Student: How does the starting design sit on its target, a bacterial metal-sensitive transcriptional repressor?

Target: MVAARKKIQNDPKIKEDLENRLKRIEGQIRGVSAMVTRDEYCDDILNQISSVQAALNGVSKLLFAHHLRTCVADKIRKNDESIFLELDSTLNKMVR

Starting binder: SREADRREQRAELRDFRRRLEEILAEPRRQARESPFLGRAAKRQISRQIDDLIDLAVDTVEEAMDRQLRRAA

In silico complex, binder last:
């Protein structure tokens, strides 16, 4: 049984934060592309890619925390075991 | 009573943490046993898993605290 899915619009502050973070990440990716075009050292390009990965991790954690706040606490109080099937799926997406 | 609510909440949070540790046991083992990851990468993945569990438990605790205040 699939748990109901939530849209981000329930919290405008988190939506704005996510949009700002993603806008910065777009700039970082354009920066990486420029480094490749300029034939910069591979180590320097890899370091910048690592920074982009960390920033995307931050976005994932923010979304994960939002999901927990809006859905999971209610289900735990109601002893709804389906939440752990949902968390299994979500957590595996976040850990590679 | 307030004390009983707090005891139940602590038990719920302990069980929640345990279940998350169970869910993440397989990916933690896969990273630990990977022939493709260096030692630093293995430690980083283990740390990321720990951080996710802590984030989840703390976030749920905060949500439960808010619900108790509204129900009071």

Tutor: This 72-residue minibinder lays two helices against a mostly helical site. Its first helix meets the target around Phe84, Leu87 and Leu91, while its second runs past the target's Phe64, Leu68 and Ile76. All structures and binding effects here are predictions from computer-built interfaces, not measurements.

Student: What happens with glutamate in place of the binder's Leu20?

Tutor: The modelled interaction gets much weaker. Leu20 only grazes the target's Leu87 and Leu91, yet the variant has no reliable pose. A charge is probably costly in such greasy surroundings, and might also disturb the binder's fold.

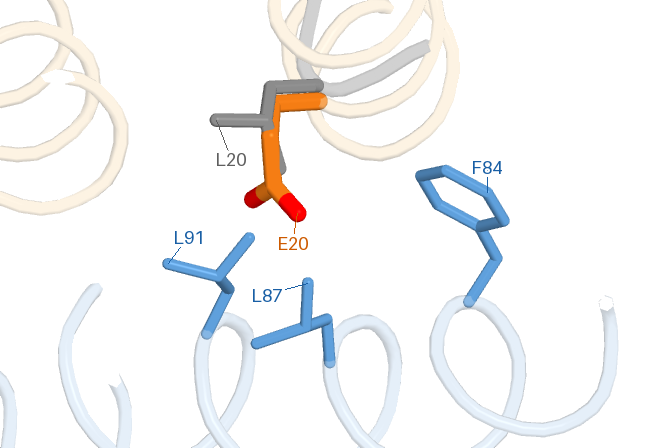
Glutamate in place of Leu20 near the target's Phe84, Leu87 and Leu91, with the old side chain gray, the new orange and target residues blue. Each close-up shows one of several predicted models, with close polar atoms joined by dashes; a bond that most other predictions lack is treated as absent in the text.

Student: And glycine in place of Arg66?

Tutor: The prediction is about level, so the starting design remains the current lead. Arg66 just brushes the target's Arg69, and glycine makes no lasting contact. The binder's Gln67 also loses its hydrogen bond to the target's Asp74, apparently at little cost.

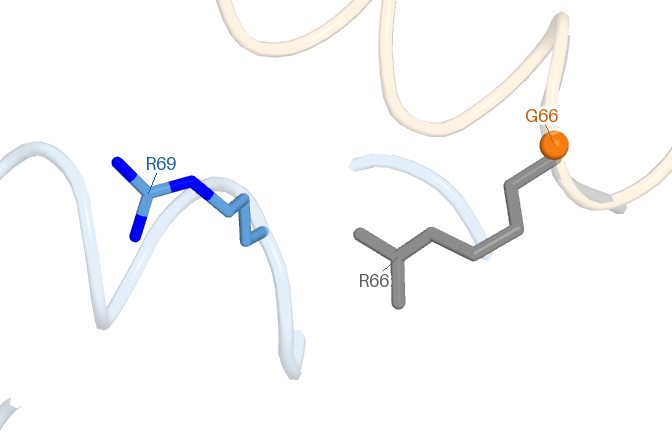
Glycine in place of Arg66, beside the target's Arg69.

Student: What about serine in place of Glu12, threonine in place of Arg19 and asparagine in place of Ala63?

Tutor: Together they bring a large predicted loss, with no dependable placement. Glu12 and Ala63 have only marginal contacts, whereas Arg19 forms a salt bridge with the target's Glu81 and rests on its Phe84. Losing arginine is a plausible cause, but this variant cannot isolate it.

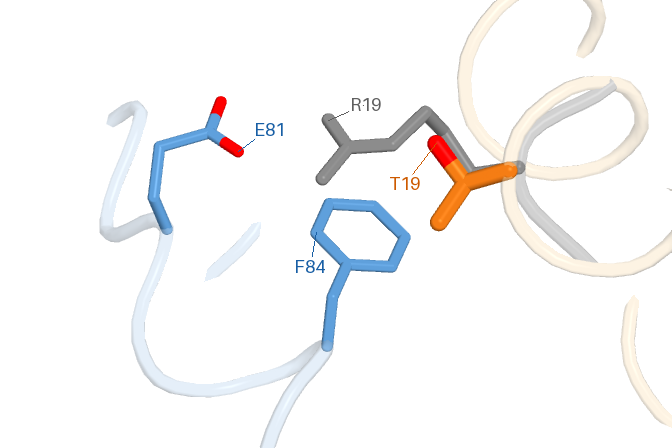
Threonine in place of Arg19, with the target's Glu81 and Phe84.

Student: Suppose we put lysine in place of Ile23, leucine in place of Gln48 and isoleucine in place of Leu52?

Tutor: That variant badly underperforms in silico, and its pose is uncertain. In the lead, Ile23 lies against the target's Asp88 and Leu52 against its Met94, while Gln48 has no persistent partner. Added charge or altered branching could spoil the packing, but the effects are inseparable.

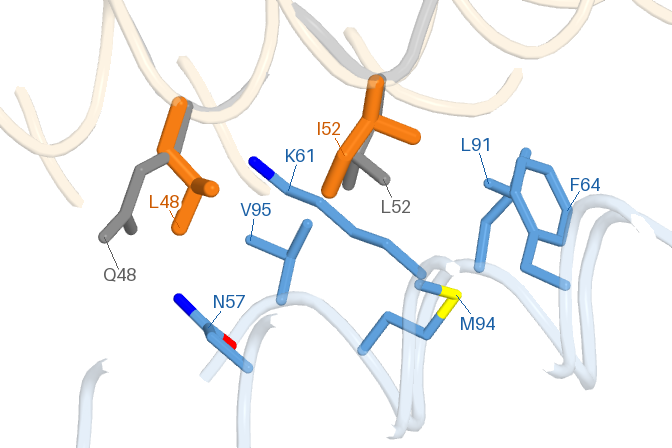
Isoleucine in place of Leu52 and leucine in place of Gln48, near the target's Lys61, Phe64, Leu91 and Met94.

Student: How does glutamate in place of Arg19 fare?

Tutor: The predicted loss is large, and no convincing pose emerges. An acid replaces the partner of the target's Glu81, probably turning attraction into repulsion, and offers less side chain to cover its Phe84.

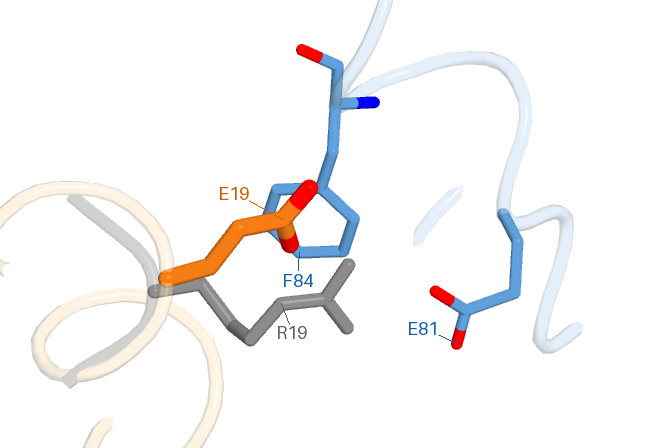
Glutamate in place of Arg19, with the target's Glu81 and Phe84.

Student: And glutamate in place of Ala63?

Tutor: The modelled interaction gets stronger, and this becomes the current lead. Alanine scarcely reaches the target's Arg69 and Ala73, while the longer glutamate settles against both. The binder's Ala56 also gains contact with the target's Leu68. Negative charge may suit the nearby arginine, although no salt bridge is predicted.

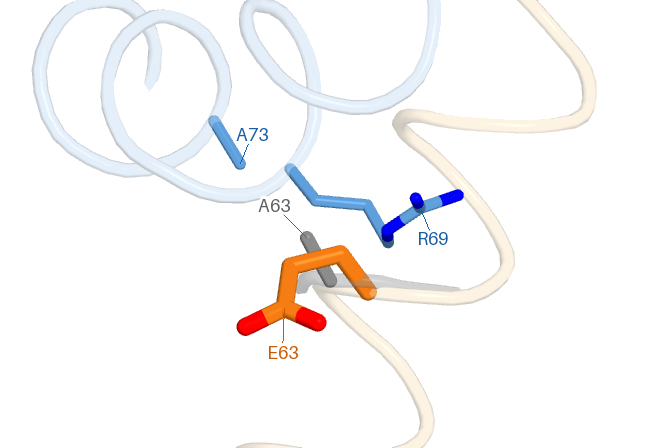
Glutamate in place of Ala63, with the target's Arg69 and Ala73.

Student: What does valine in place of Pro27 do?

Tutor: It underperforms the current lead in silico. Proline skims the target's Asn92 and Val95, and valine presses against Val95. That looks like a reasonable hydrophobic pairing, so the contacts don't explain the loss.

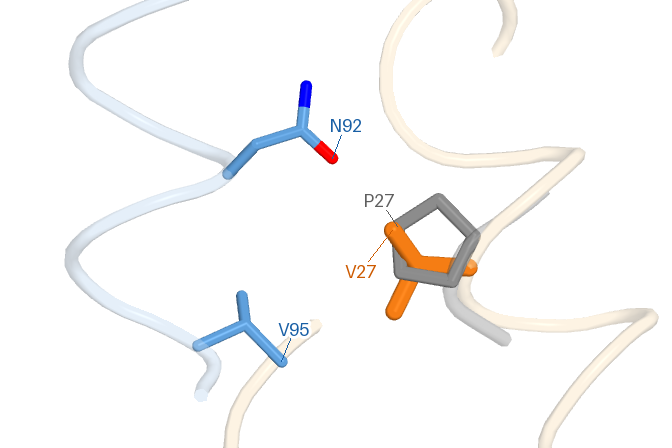
Valine in place of Pro27, with the target's Asn92 and Val95.

Student: What about serine in place of Phe16?

Tutor: The modelled interaction gets far weaker, leaving no trustworthy pose. The phenylalanine ring nestles among the target's Val72, Ile76, Phe84 and Leu87. Small, polar serine presumably leaves that hydrophobic patch unfilled.

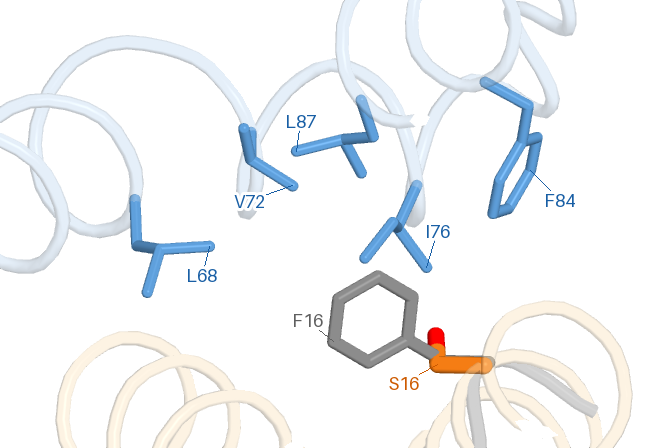
Serine in place of Phe16, amid the target's Leu68, Val72, Ile76, Phe84 and Leu87.

Student: And tyrosine in place of Phe16?

Tutor: That gives a predicted loss, though a less severe one. The ring still meets the target's Val72, Ile76 and Phe84 but loses Leu87. Its added hydroxyl may be hard to accommodate among nonpolar neighbours.

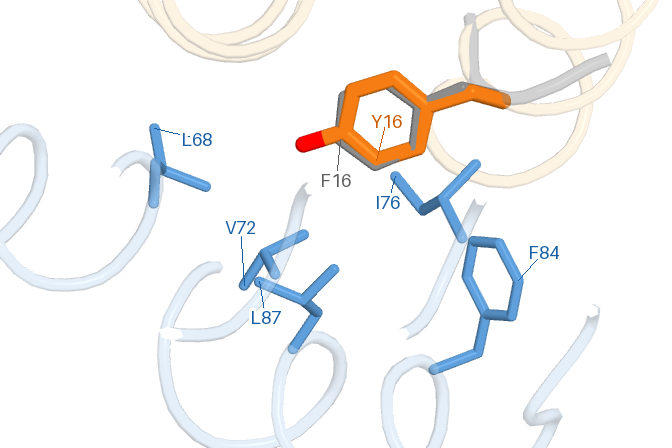
Tyrosine in place of Phe16, amid the target's Leu68, Val72, Ile76, Phe84 and Leu87.

Student: How about aspartate in place of Glu12?

Tutor: It performs about the same in silico and isn't kept. Both acids only graze the target's Ile76 and Arg77, and aspartate also brushes its Asn79. With charge preserved and contact so light, length seems to matter little here.

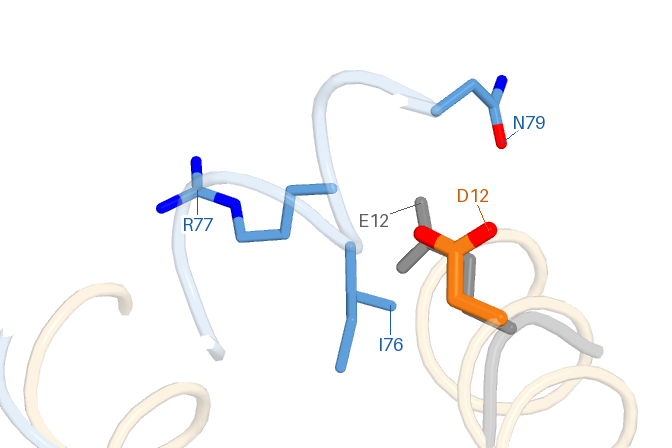
Aspartate in place of Glu12, near the target's Ile76, Arg77 and Asn79.

Student: What follows from aspartate in place of Met64?

Tutor: A large predicted loss, without a well-defined pose. Methionine lies against the target's Ile76, and a short, charged side chain is probably a poor cover for that hydrophobic surface, even with the target's Arg77 nearby.

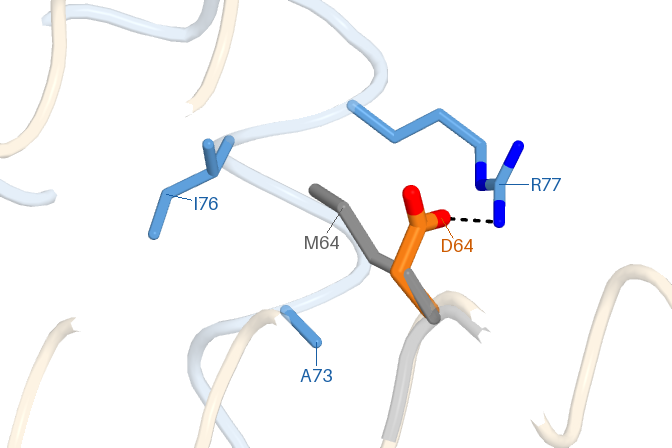
Aspartate in place of Met64, with the target's Ala73, Ile76 and Arg77.

Student: What if we combine leucine in place of Phe16, proline in place of Leu24 and tyrosine in place of Glu63?

Tutor: The variant heavily underperforms in silico and cannot be placed with confidence. Leucine removes the ring from the patch around the target's Phe84, proline may kink the helix where Leu24 meets the target's Leu91, and tyrosine replaces the acid beside the target's Arg69. Any of these could contribute.

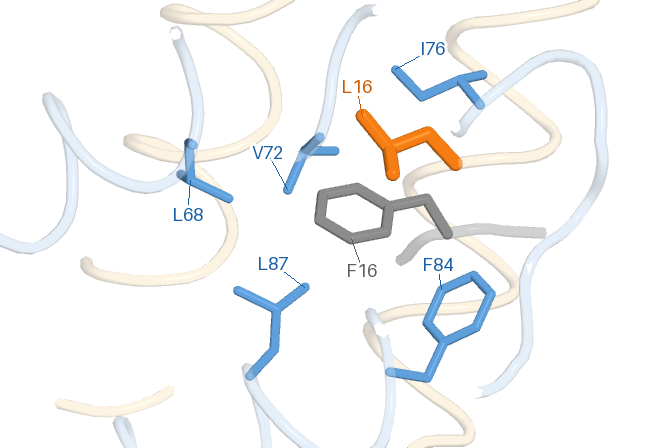
Leucine in place of Phe16, amid the target's Leu68, Val72, Ile76, Phe84 and Leu87.

Student: And phenylalanine in place of Met64?

Tutor: This is a predicted gain, and it becomes the current lead. Where methionine rests on the target's Ile76, the ring spans its Ala73, Ile76 and Arg77. The binder's Glu12 also gains a salt bridge to that arginine. Broad nonpolar coverage seems to suit this spot, consistent with aspartate's result.

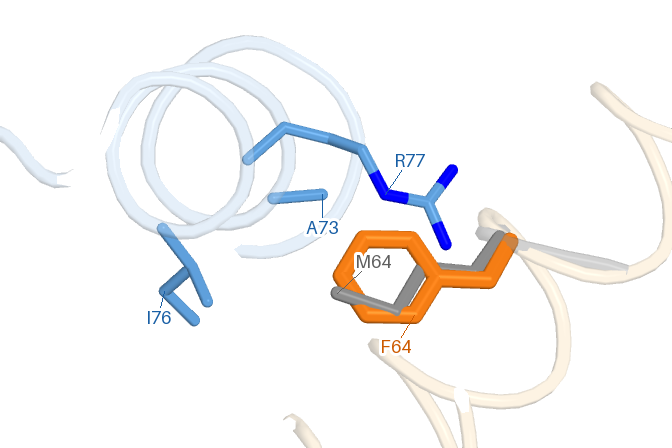
Phenylalanine in place of Met64, with the target's Ala73, Ile76 and Arg77.

Student: What about asparagine in place of both Gln30 and Leu55, with alanine in place of Val60?

Tutor: The modelled interaction gets much weaker, and the pose is unresolved. Gln30 hardly reaches the target's Arg96, but Leu55 leans on its Lys61, and Val60 on its Leu68, Ala73 and Ile76. Stripping nonpolar bulk from the second helix may be responsible, though no mutation is isolated.

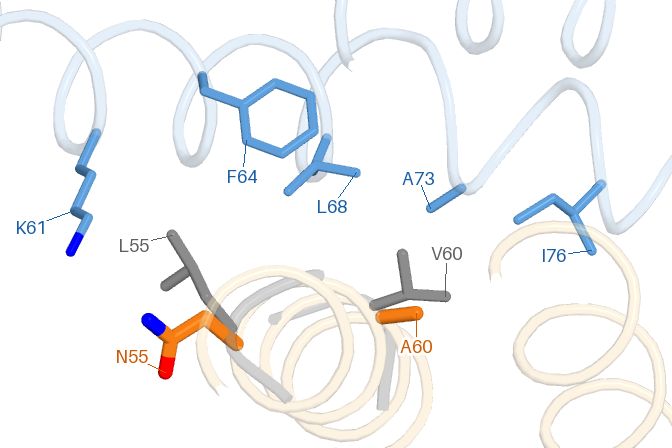
Alanine in place of Val60 and asparagine in place of Leu55, near the target's Lys61, Phe64, Leu68 and Ile76.

Student: How about arginine in place of Glu8, lysine in place of Pro27 and phenylalanine in place of Leu55?

Tutor: The combination outperforms the current lead in silico and replaces it. Phe55 extends leucine's contact with the target's Lys61 to its Phe64, Ala65 and Leu68. Lys27 lies along the target's Asn92 and Val95, which proline only skims. Position 8 makes no lasting contact either way, and the binder's Gln67 loses its hydrogen bond to the target's Asp74. Fuller packing plausibly helps, but the credit belongs to the set.

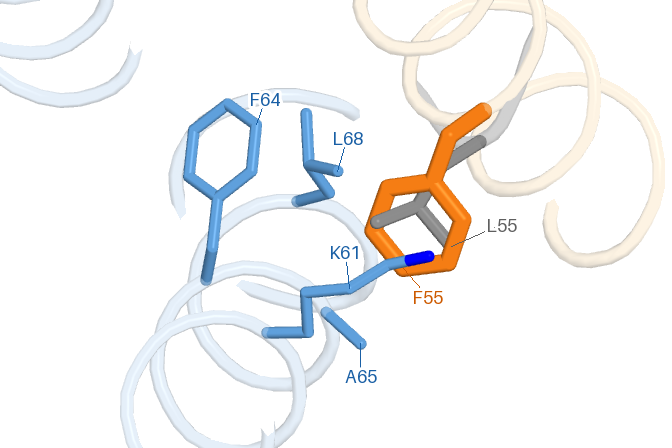
Phenylalanine in place of Leu55, with the target's Lys61, Phe64, Ala65 and Leu68.

Student: What happens with asparagine in place of Ile23?

Tutor: The modelled interaction gets weaker. In the current lead, isoleucine contacts the target's Phe84, Leu87, Asp88 and Leu91. Asparagine keeps Asp88 and hydrogen-bonds to the Phe84 backbone, but gives up the leucines. The binder's Lys27 also loses the target's Asn92, and its Phe55 the target's Leu68. The polar bond apparently cannot repay the lost packing.

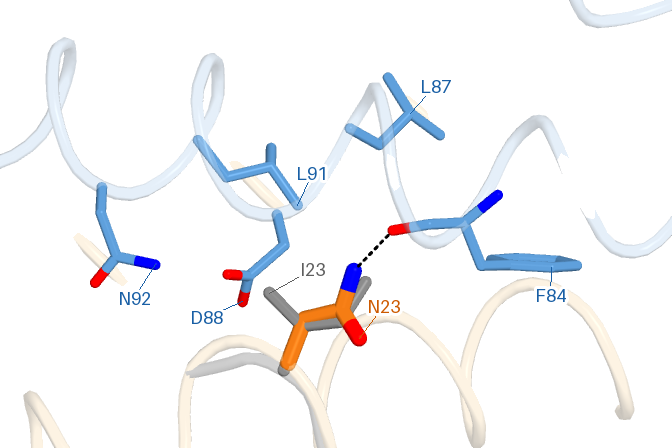
Asparagine in place of Ile23, with the target's Phe84, Leu87, Asp88 and Leu91.

Student: And arginine in place of Ile45?

Tutor: The prediction is essentially unchanged, so the lead stays. Isoleucine has no steady partner, whereas arginine reaches the target's Val95 and hydrogen-bonds to the backbone of its Arg96. These contacts with a terminal loop may be too exposed to add much.

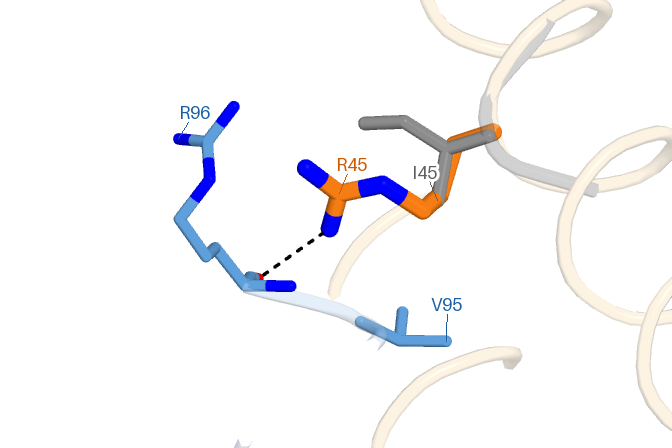
Arginine in place of Ile45, with the target's Val95 and Arg96.

Student: Which design comes out best overall?

Tutor: The one carrying Arg8, Lys27, Phe55, Glu63 and Phe64. It far outperforms the start in silico, with a confidently predicted interface.

Final binder: SREADRRRQRAELRDFRRRLEEILAEKRRQARESPFLGRAAKRQISRQIDDLIDFAVDTVEEEFDRQLRRAA

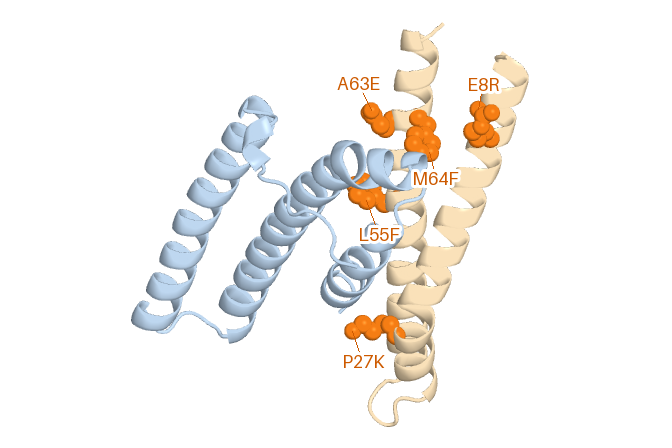
The final complex, with the target pale blue, the binder pale orange and side chains that differ from the start as orange spheres.

Student: So what does this target want from a binder?

Tutor: The predictions favor broad hydrophobic coverage. On the binder's first helix, that means phenylalanine at 16 against the target's Val72, Ile76, Phe84 and Leu87, with nonpolar residues at 20 and 23. On the second, it means an aromatic ring at 64 over the target's Ile76, supported by Val60 and probably Phe55, whose benefit is seen only in combination.

Around that core, they favor arginine at 19 for the target's Glu81, glutamate at 63 beside its Arg69, and perhaps an acid at 12 for its Arg77. Binder positions 45 and 66 appear tolerant of the changes tried. The predictions disfavor acids at 19, 20 or 64, serine or tyrosine at 16, valine at 27, and trading the packing at 23 for a hydrogen bond.